# Editing an antibody against a disease resistance protein

The target is a disease resistance protein from the 50 kb inversion clade, possibly a single domain of it: MTSLATLQIYFFRELKELPSDITKLTALSDLTISDCGKLECLPEQGLEGLSSLRKLFIHSCKSLGSLPDGVRHLTSLQSLTIGGCPMLKERCKQGTGEDWHKIAHVPHVYLI

The starting antibody Fv, with heavy and light chains each numbered sequentially: VH: EVQLVESGGGLVQPGGSLRLSCAASGYTLKKYLTHWVRQAPGKGLEWIGGIFAEAGFIIFSPKFKGRFTISADTSKNTAYLQMNSLRAEDTAVYYCARSKDDDYLDYWGQGTLVTVSS VL: DIQMTQSPSSLSASVGDRVTITCRASSSSKNFDVHWYQQKPGKAPKLLIYSDSNLQSGVPSRFSGSRSGTDFTLTISSLQPEDFATYYCQQDDTEITFGQGTKVEIK

All structures and binding outcomes here are computer predictions, not measurements.

## The heavy-chain loops

Round 1 tries heavy F52M, heavy D101Y and light N31W. Heavy F52 rests against target T81, Y110 and I112, heavy D101 makes a backbone hydrogen bond to target K89, and light N31 grazes target K62. Binding drops sharply, per the model. The variant has no reliable pose, so the cause is unclear.

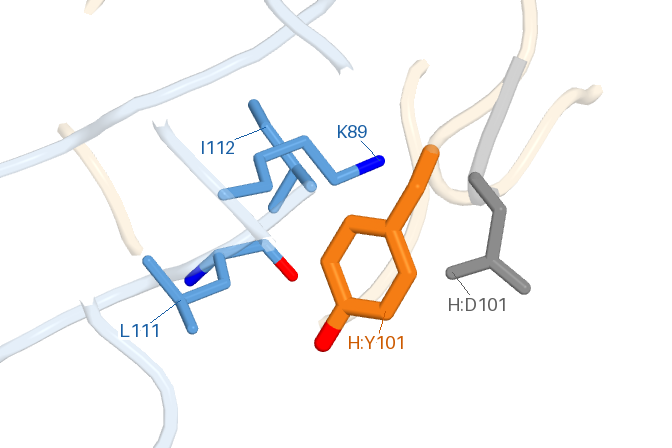
Heavy D101Y, laid onto the earlier pose near target K89, L111 and I112, with the old side chain gray, the new one orange and target residues blue. Throughout, dashed lines are the polar contacts of just the one model drawn; only those that persist from model to model count as bonds in the text.

Round 2 swaps in heavy L33I and heavy F57W, where the leucine touches target I112 and the phenylalanine lies against target F57 and H59. The swap leaves a weaker predicted binder. Its placement is uncertain, though tryptophan may be too bulky here.

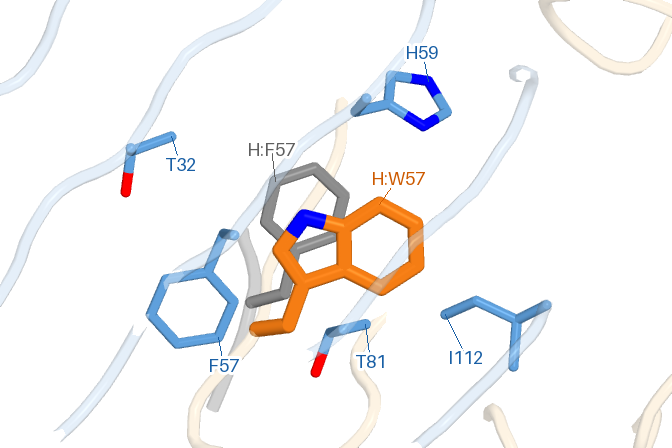
Heavy F57W with target F57, H59 and T81.

Round 3 combines heavy G56W, heavy D101E and light T94A. Besides changing the partner of target K89, it replaces a glycine that skims target F57 and a threonine that brushes target F11, R13, D35 and S60. Predicted affinity goes down. No dependable structure emerges to explain why.

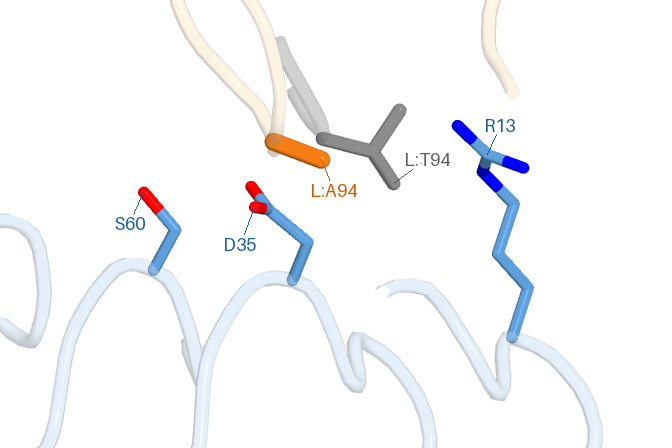
Light T94A with target R13, D35 and S60.

Round 4 tries heavy F52W, G56S and F57L, all in CDR-H2, whose old residues reach target T81, Y110, I112, F57 and H59. Modelled binding falls steeply. The pose is unresolved, but reshaping both aromatic contacts at once may be too disruptive.

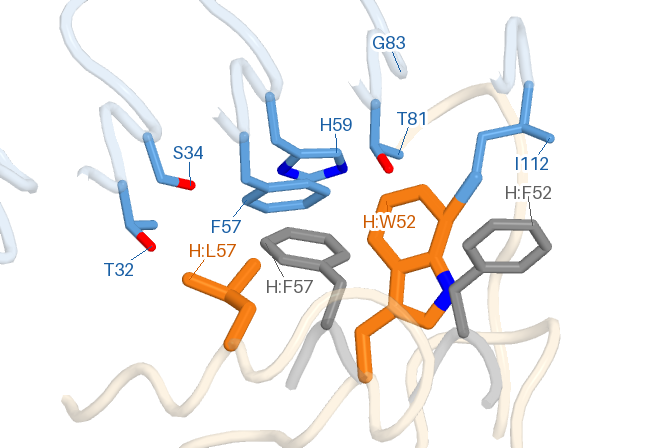
Heavy F57L and F52W with target F57, H59, T81 and I112.

## CDR-H2 and the light-chain edge

Round 5 brings in heavy I58V, heavy I59G and light N31D. Heavy I58 hydrogen-bonds through its backbone to target Y10, heavy I59 lightly touches target Y10, S34, D35 and H59, and light N31 sits by target K62. The result is expected to bind much more weakly. Without a firm pose, one guess is that glycine loosens the segment meeting target Y10.

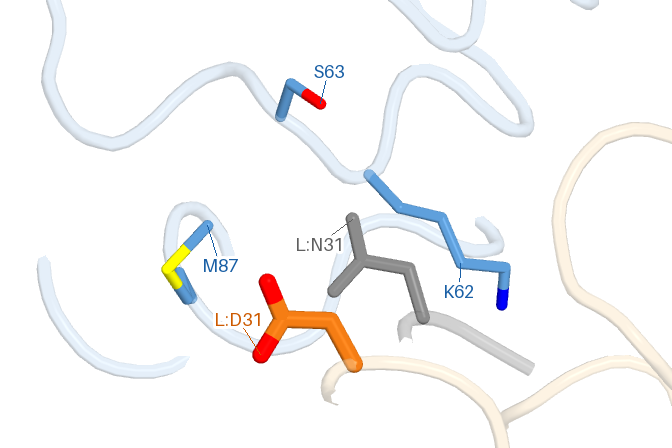
Light N31D with target K62, S63 and M87.

Round 6 adds tyrosines with heavy F52Y and light N31Y, replacing the ring against target T81, Y110 and I112 and the asparagine beside target K62. The affinity forecast is down. The model cannot place this variant with confidence, though a hydroxyl might fit poorly in the snug site of heavy F52.

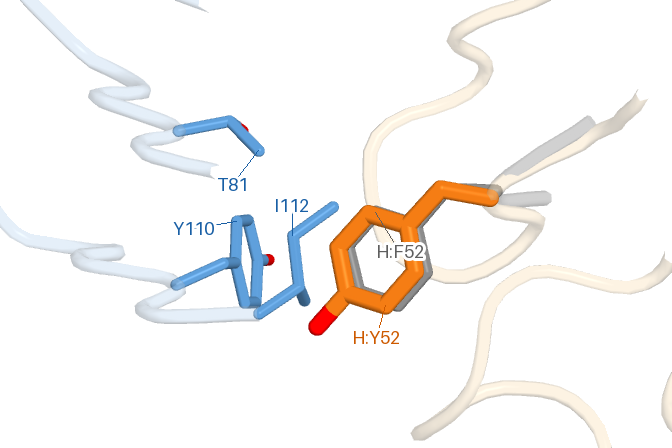
Heavy F52Y with target T81, Y110 and I112.

Round 7 tries heavy E54K, heavy I58T and light T94D. Heavy E54 leans on target Y110, heavy I58 bonds to target Y10, and light T94 lies near target R13 and D35. Binding plunges, according to the model. No trustworthy pose shows whether the altered charges are responsible.

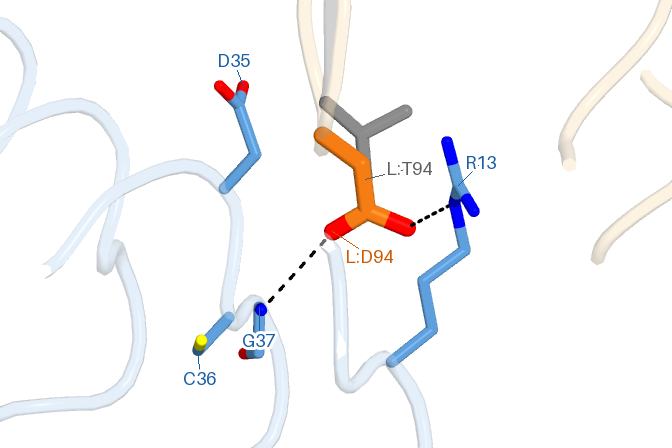
Light T94D with target R13 and D35.

Round 8 swaps in heavy I59T, heavy D101Q and light D92I. Heavy I59 makes only glancing contacts, heavy D101 bonds to target K89, and light D92 forms a salt bridge with target K62. The binder is predicted to be about equally good. Heavy Q101 hydrogen-bonds to target K89 and touches I112, heavy T59 grazes target H59, and light I92 has no lasting contact. Gains may offset losses, or the bridge may matter little. The starting design remains the running best.

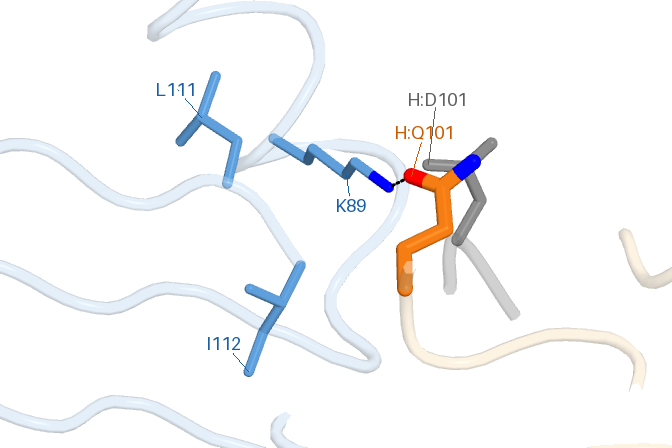
Heavy D101Q with target K89, L111 and I112.

Round 9 combines heavy F52G, heavy D101Y and light E95F. It changes the ring against target T81, Y110 and I112, the partner of target K89, and a glutamate brushing target F11, R13 and D35. Predicted affinity is far down. There is no settled pose, but deleting the ring plausibly leaves a hole.

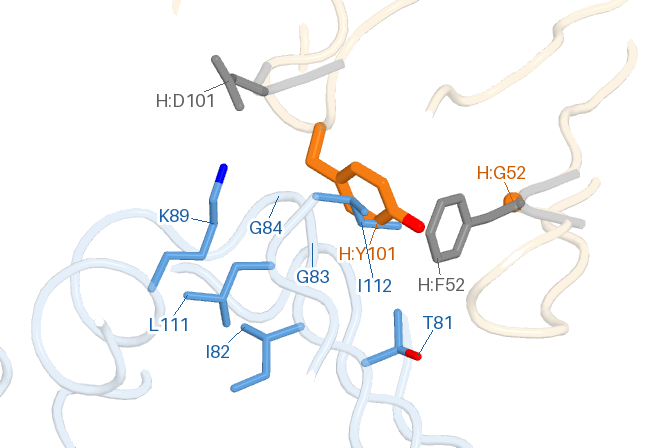
Heavy D101Y and F52G, laid onto the earlier pose near target T81, K89 and I112.

## Around target F57 and K62

Round 10 tries heavy F57V and light D93Y. The phenylalanine lies against target F57 and H59, while the aspartate only skims target S60 and K62. Binding rises, per the model, and this becomes the running best. Heavy V57 still touches target F57, and now heavy I59 does too. Light Y93 packs against target K62 and makes a backbone hydrogen bond to it. Valine may let its loop settle closer while tyrosine covers the lysine's hydrocarbon stem, but the two effects cannot be separated.

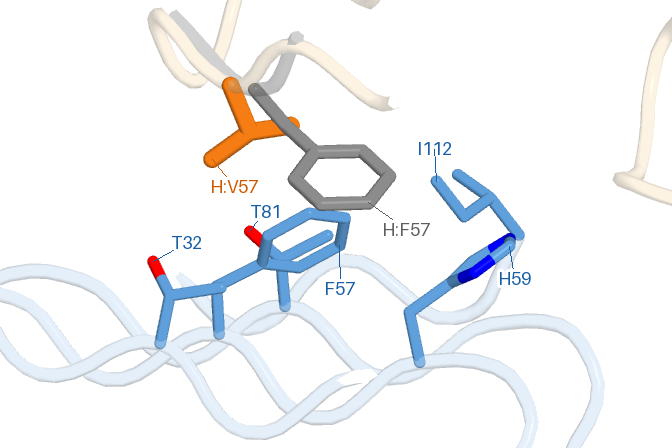
Heavy F57V with target F57, H59 and T81.

Round 11 introduces heavy L33Y, heavy D101T and light T94S. In the running best, heavy L33 and D101 both touch target I112, heavy D101 has a salt bridge to target K89, and light T94 makes a backbone hydrogen bond to target S60. These swaps leave a much weaker predicted binder. Its pose is uncertain, though crowding around target I112 is one possibility.

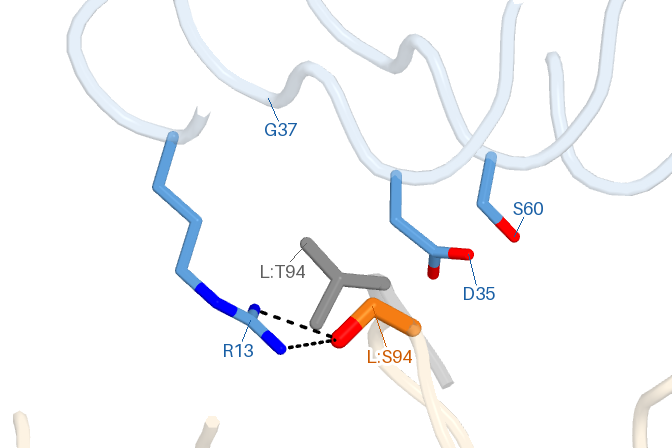
Light T94S with target R13, D35 and S60.

## CDR-L1 and the target's helix

Round 12 makes light N31Y, D33T and T94S. Light N31 grazes target K62, light D33 has no stable partner, and light T94 bonds to target S60. Predicted affinity goes up, making this the running best. Light Y31 reaches target P86 and M87, light T33 stays out of contact, and light S94 merely brushes target K62. Heavy V57 adds target T81, while the heavy D101 salt bridge and light D1's contact with target R13 disappear.

A ring on the nonpolar patch of the helix is a plausible source of the gain. Light N31Y and T94S each appeared in an earlier losing round, so their value may depend on the accompanying edits.

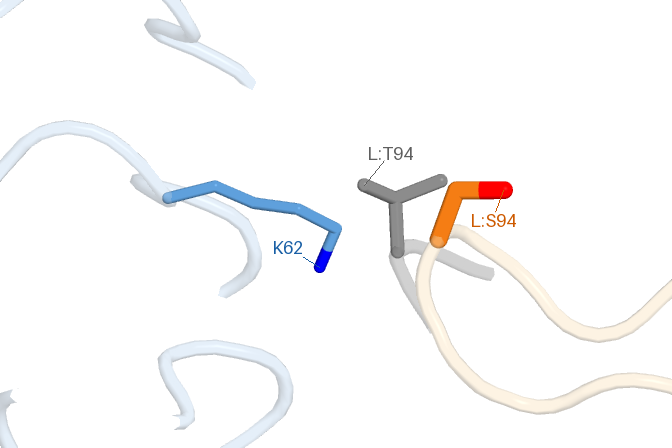
Light T94S near target K62, with the old binder laid onto the new pose.

Round 13 tries heavy V57F, heavy D102H and light Y31W. Heavy V57 contacts target F57 and T81, heavy D102 hydrogen-bonds to target H59, and light Y31 covers target P86 and M87. Computed binding drops heavily. Light W31 and heavy H102 keep those partners, the histidine also packs against target H59, and heavy K65 gains a hydrogen bond to target Q8. Heavy F57 trades target T81 for H59, and heavy I59 loses target F57. That fits the idea that a large ring holds CDR-H2 away, though the contacts hardly explain so big a fall.

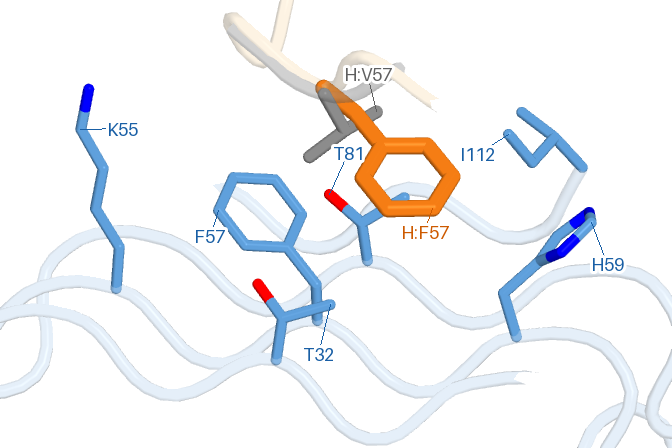
Heavy V57F with target F57, H59 and T81.

Round 14 swaps in heavy F52L, light Y31K and light Y93F. The old rings meet target Y110 and I112, P86 and M87, and K62, respectively. The model expects a far weaker binder. Heavy L52 loses target I112 and light K31 loses target M87. Light F93 touches target K62 and P86 but lacks the backbone bond. Heavy D101 regains a bond to target K89 and light S94 meets target S60, apparently too little to offset the thinner nonpolar packing.

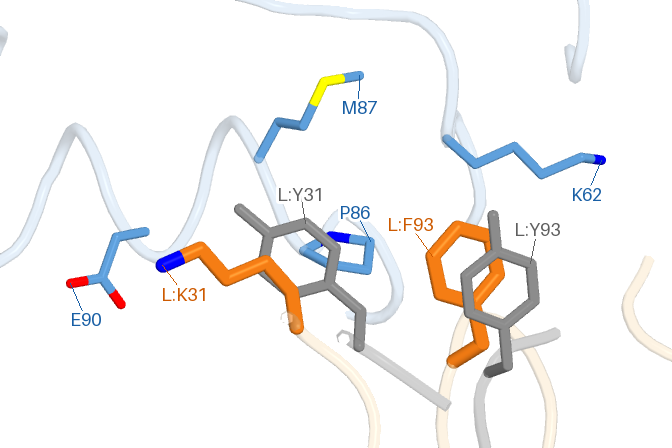
Light Y93F and Y31K with target K62, P86 and M87.

## CDR-H3 and the polar contacts

Round 15 combines heavy K30S, heavy D103Y and light D92E, at positions with no persistent target contact in the running best. The affinity prediction is up, and this becomes the running best. Heavy Y103 hydrogen-bonds to target H59 and packs against H59 and I112, while the other two new residues remain unengaged. Elsewhere, heavy E54 bonds to target Y110, light Y31 bonds to target E90, and heavy D102 forms a salt bridge with target K89. The new tyrosine, offering both a ring and a hydroxyl, is the likeliest contributor, though it is never tested alone.

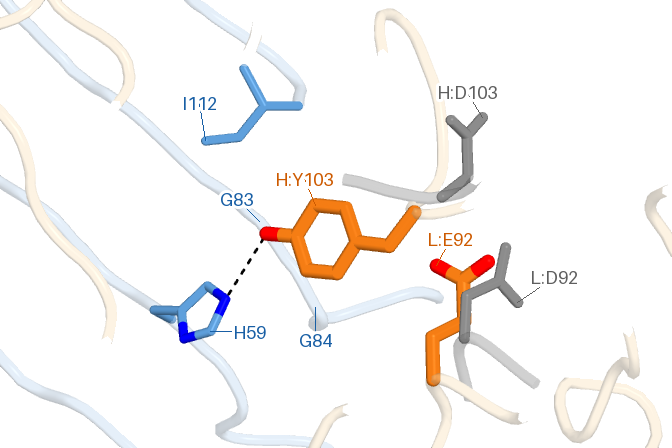
Heavy D103Y and light D92E with target H59, G84 and I112.

Round 16 tries heavy E54K and light E95G. Heavy E54 packs against and hydrogen-bonds to target Y110, and light E95 pairs with target R13 despite sitting near the like-charged D35. Binding drops, per the model. Heavy K54 keeps only the packing, light G95 just grazes target D35, and the new links to target K89 and E90 vanish. Losing these polar contacts probably outweighs any relief from repulsion.

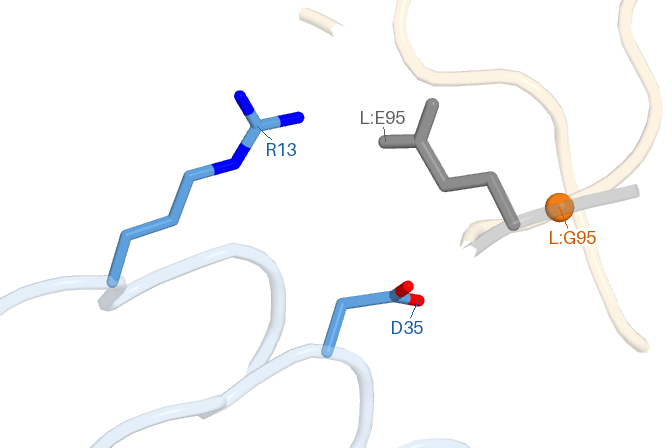
Light E95G with target R13 and D35.

## What this target wants

The overall best comes from round 15 and carries heavy K30S, F57V and D103Y with light N31Y, D33T, D92E, D93Y and T94S. It has a confidently modelled interface and is predicted to bind far better than the start.

Its sequence: VH: EVQLVESGGGLVQPGGSLRLSCAASGYTLSKYLTHWVRQAPGKGLEWIGGIFAEAGVIIFSPKFKGRFTISADTSKNTAYLQMNSLRAEDTAVYYCARSKDDYYLDYWGQGTLVTVSS VL: DIQMTQSPSSLSASVGDRVTITCRASSSSKYFTVHWYQQKPGKAPKLLIYSDSNLQSGVPSRFSGSRSGTDFTLTISSLQPEDFATYYCQQEYSEITFGQGTKVEIK

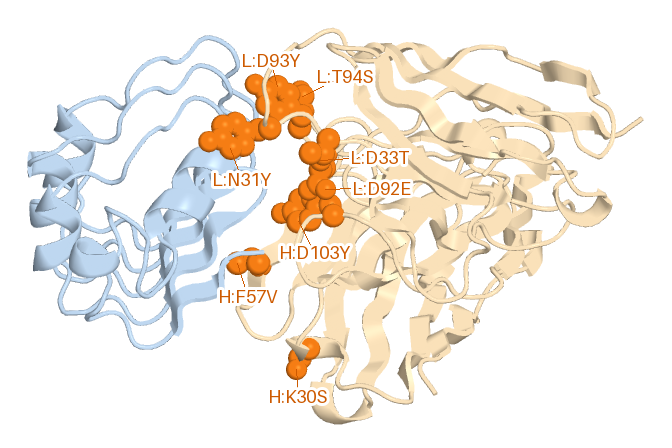
The whole final complex, with the target pale blue, the binder pale orange and side chains that differ from the start as orange spheres.

The predictions favor nonpolar cover for target Y110 and I112, supplied by heavy L33, F52 and A55. On target F57, they favor a compact valine at heavy 57 beside heavy I59. The backbones of heavy G56 and I58 bond to target K55 and Y10, and framework residues heavy P62 and K65 rest against target F11.

Tyrosines appear to suit three sites: heavy 103 against target H59 and I112, light 31 against target P86, M87 and E90, and light 93 along target K62. Acidic side chains complete the interface, with heavy E54 at target Y110, heavy D102 at target K89 and light E95 at target R13.

The predictions argue against replacing heavy F52, putting a large ring at heavy 57, or placing lysine at heavy 54 or light 31. Every round changes several residues together, so these preferences remain inferences.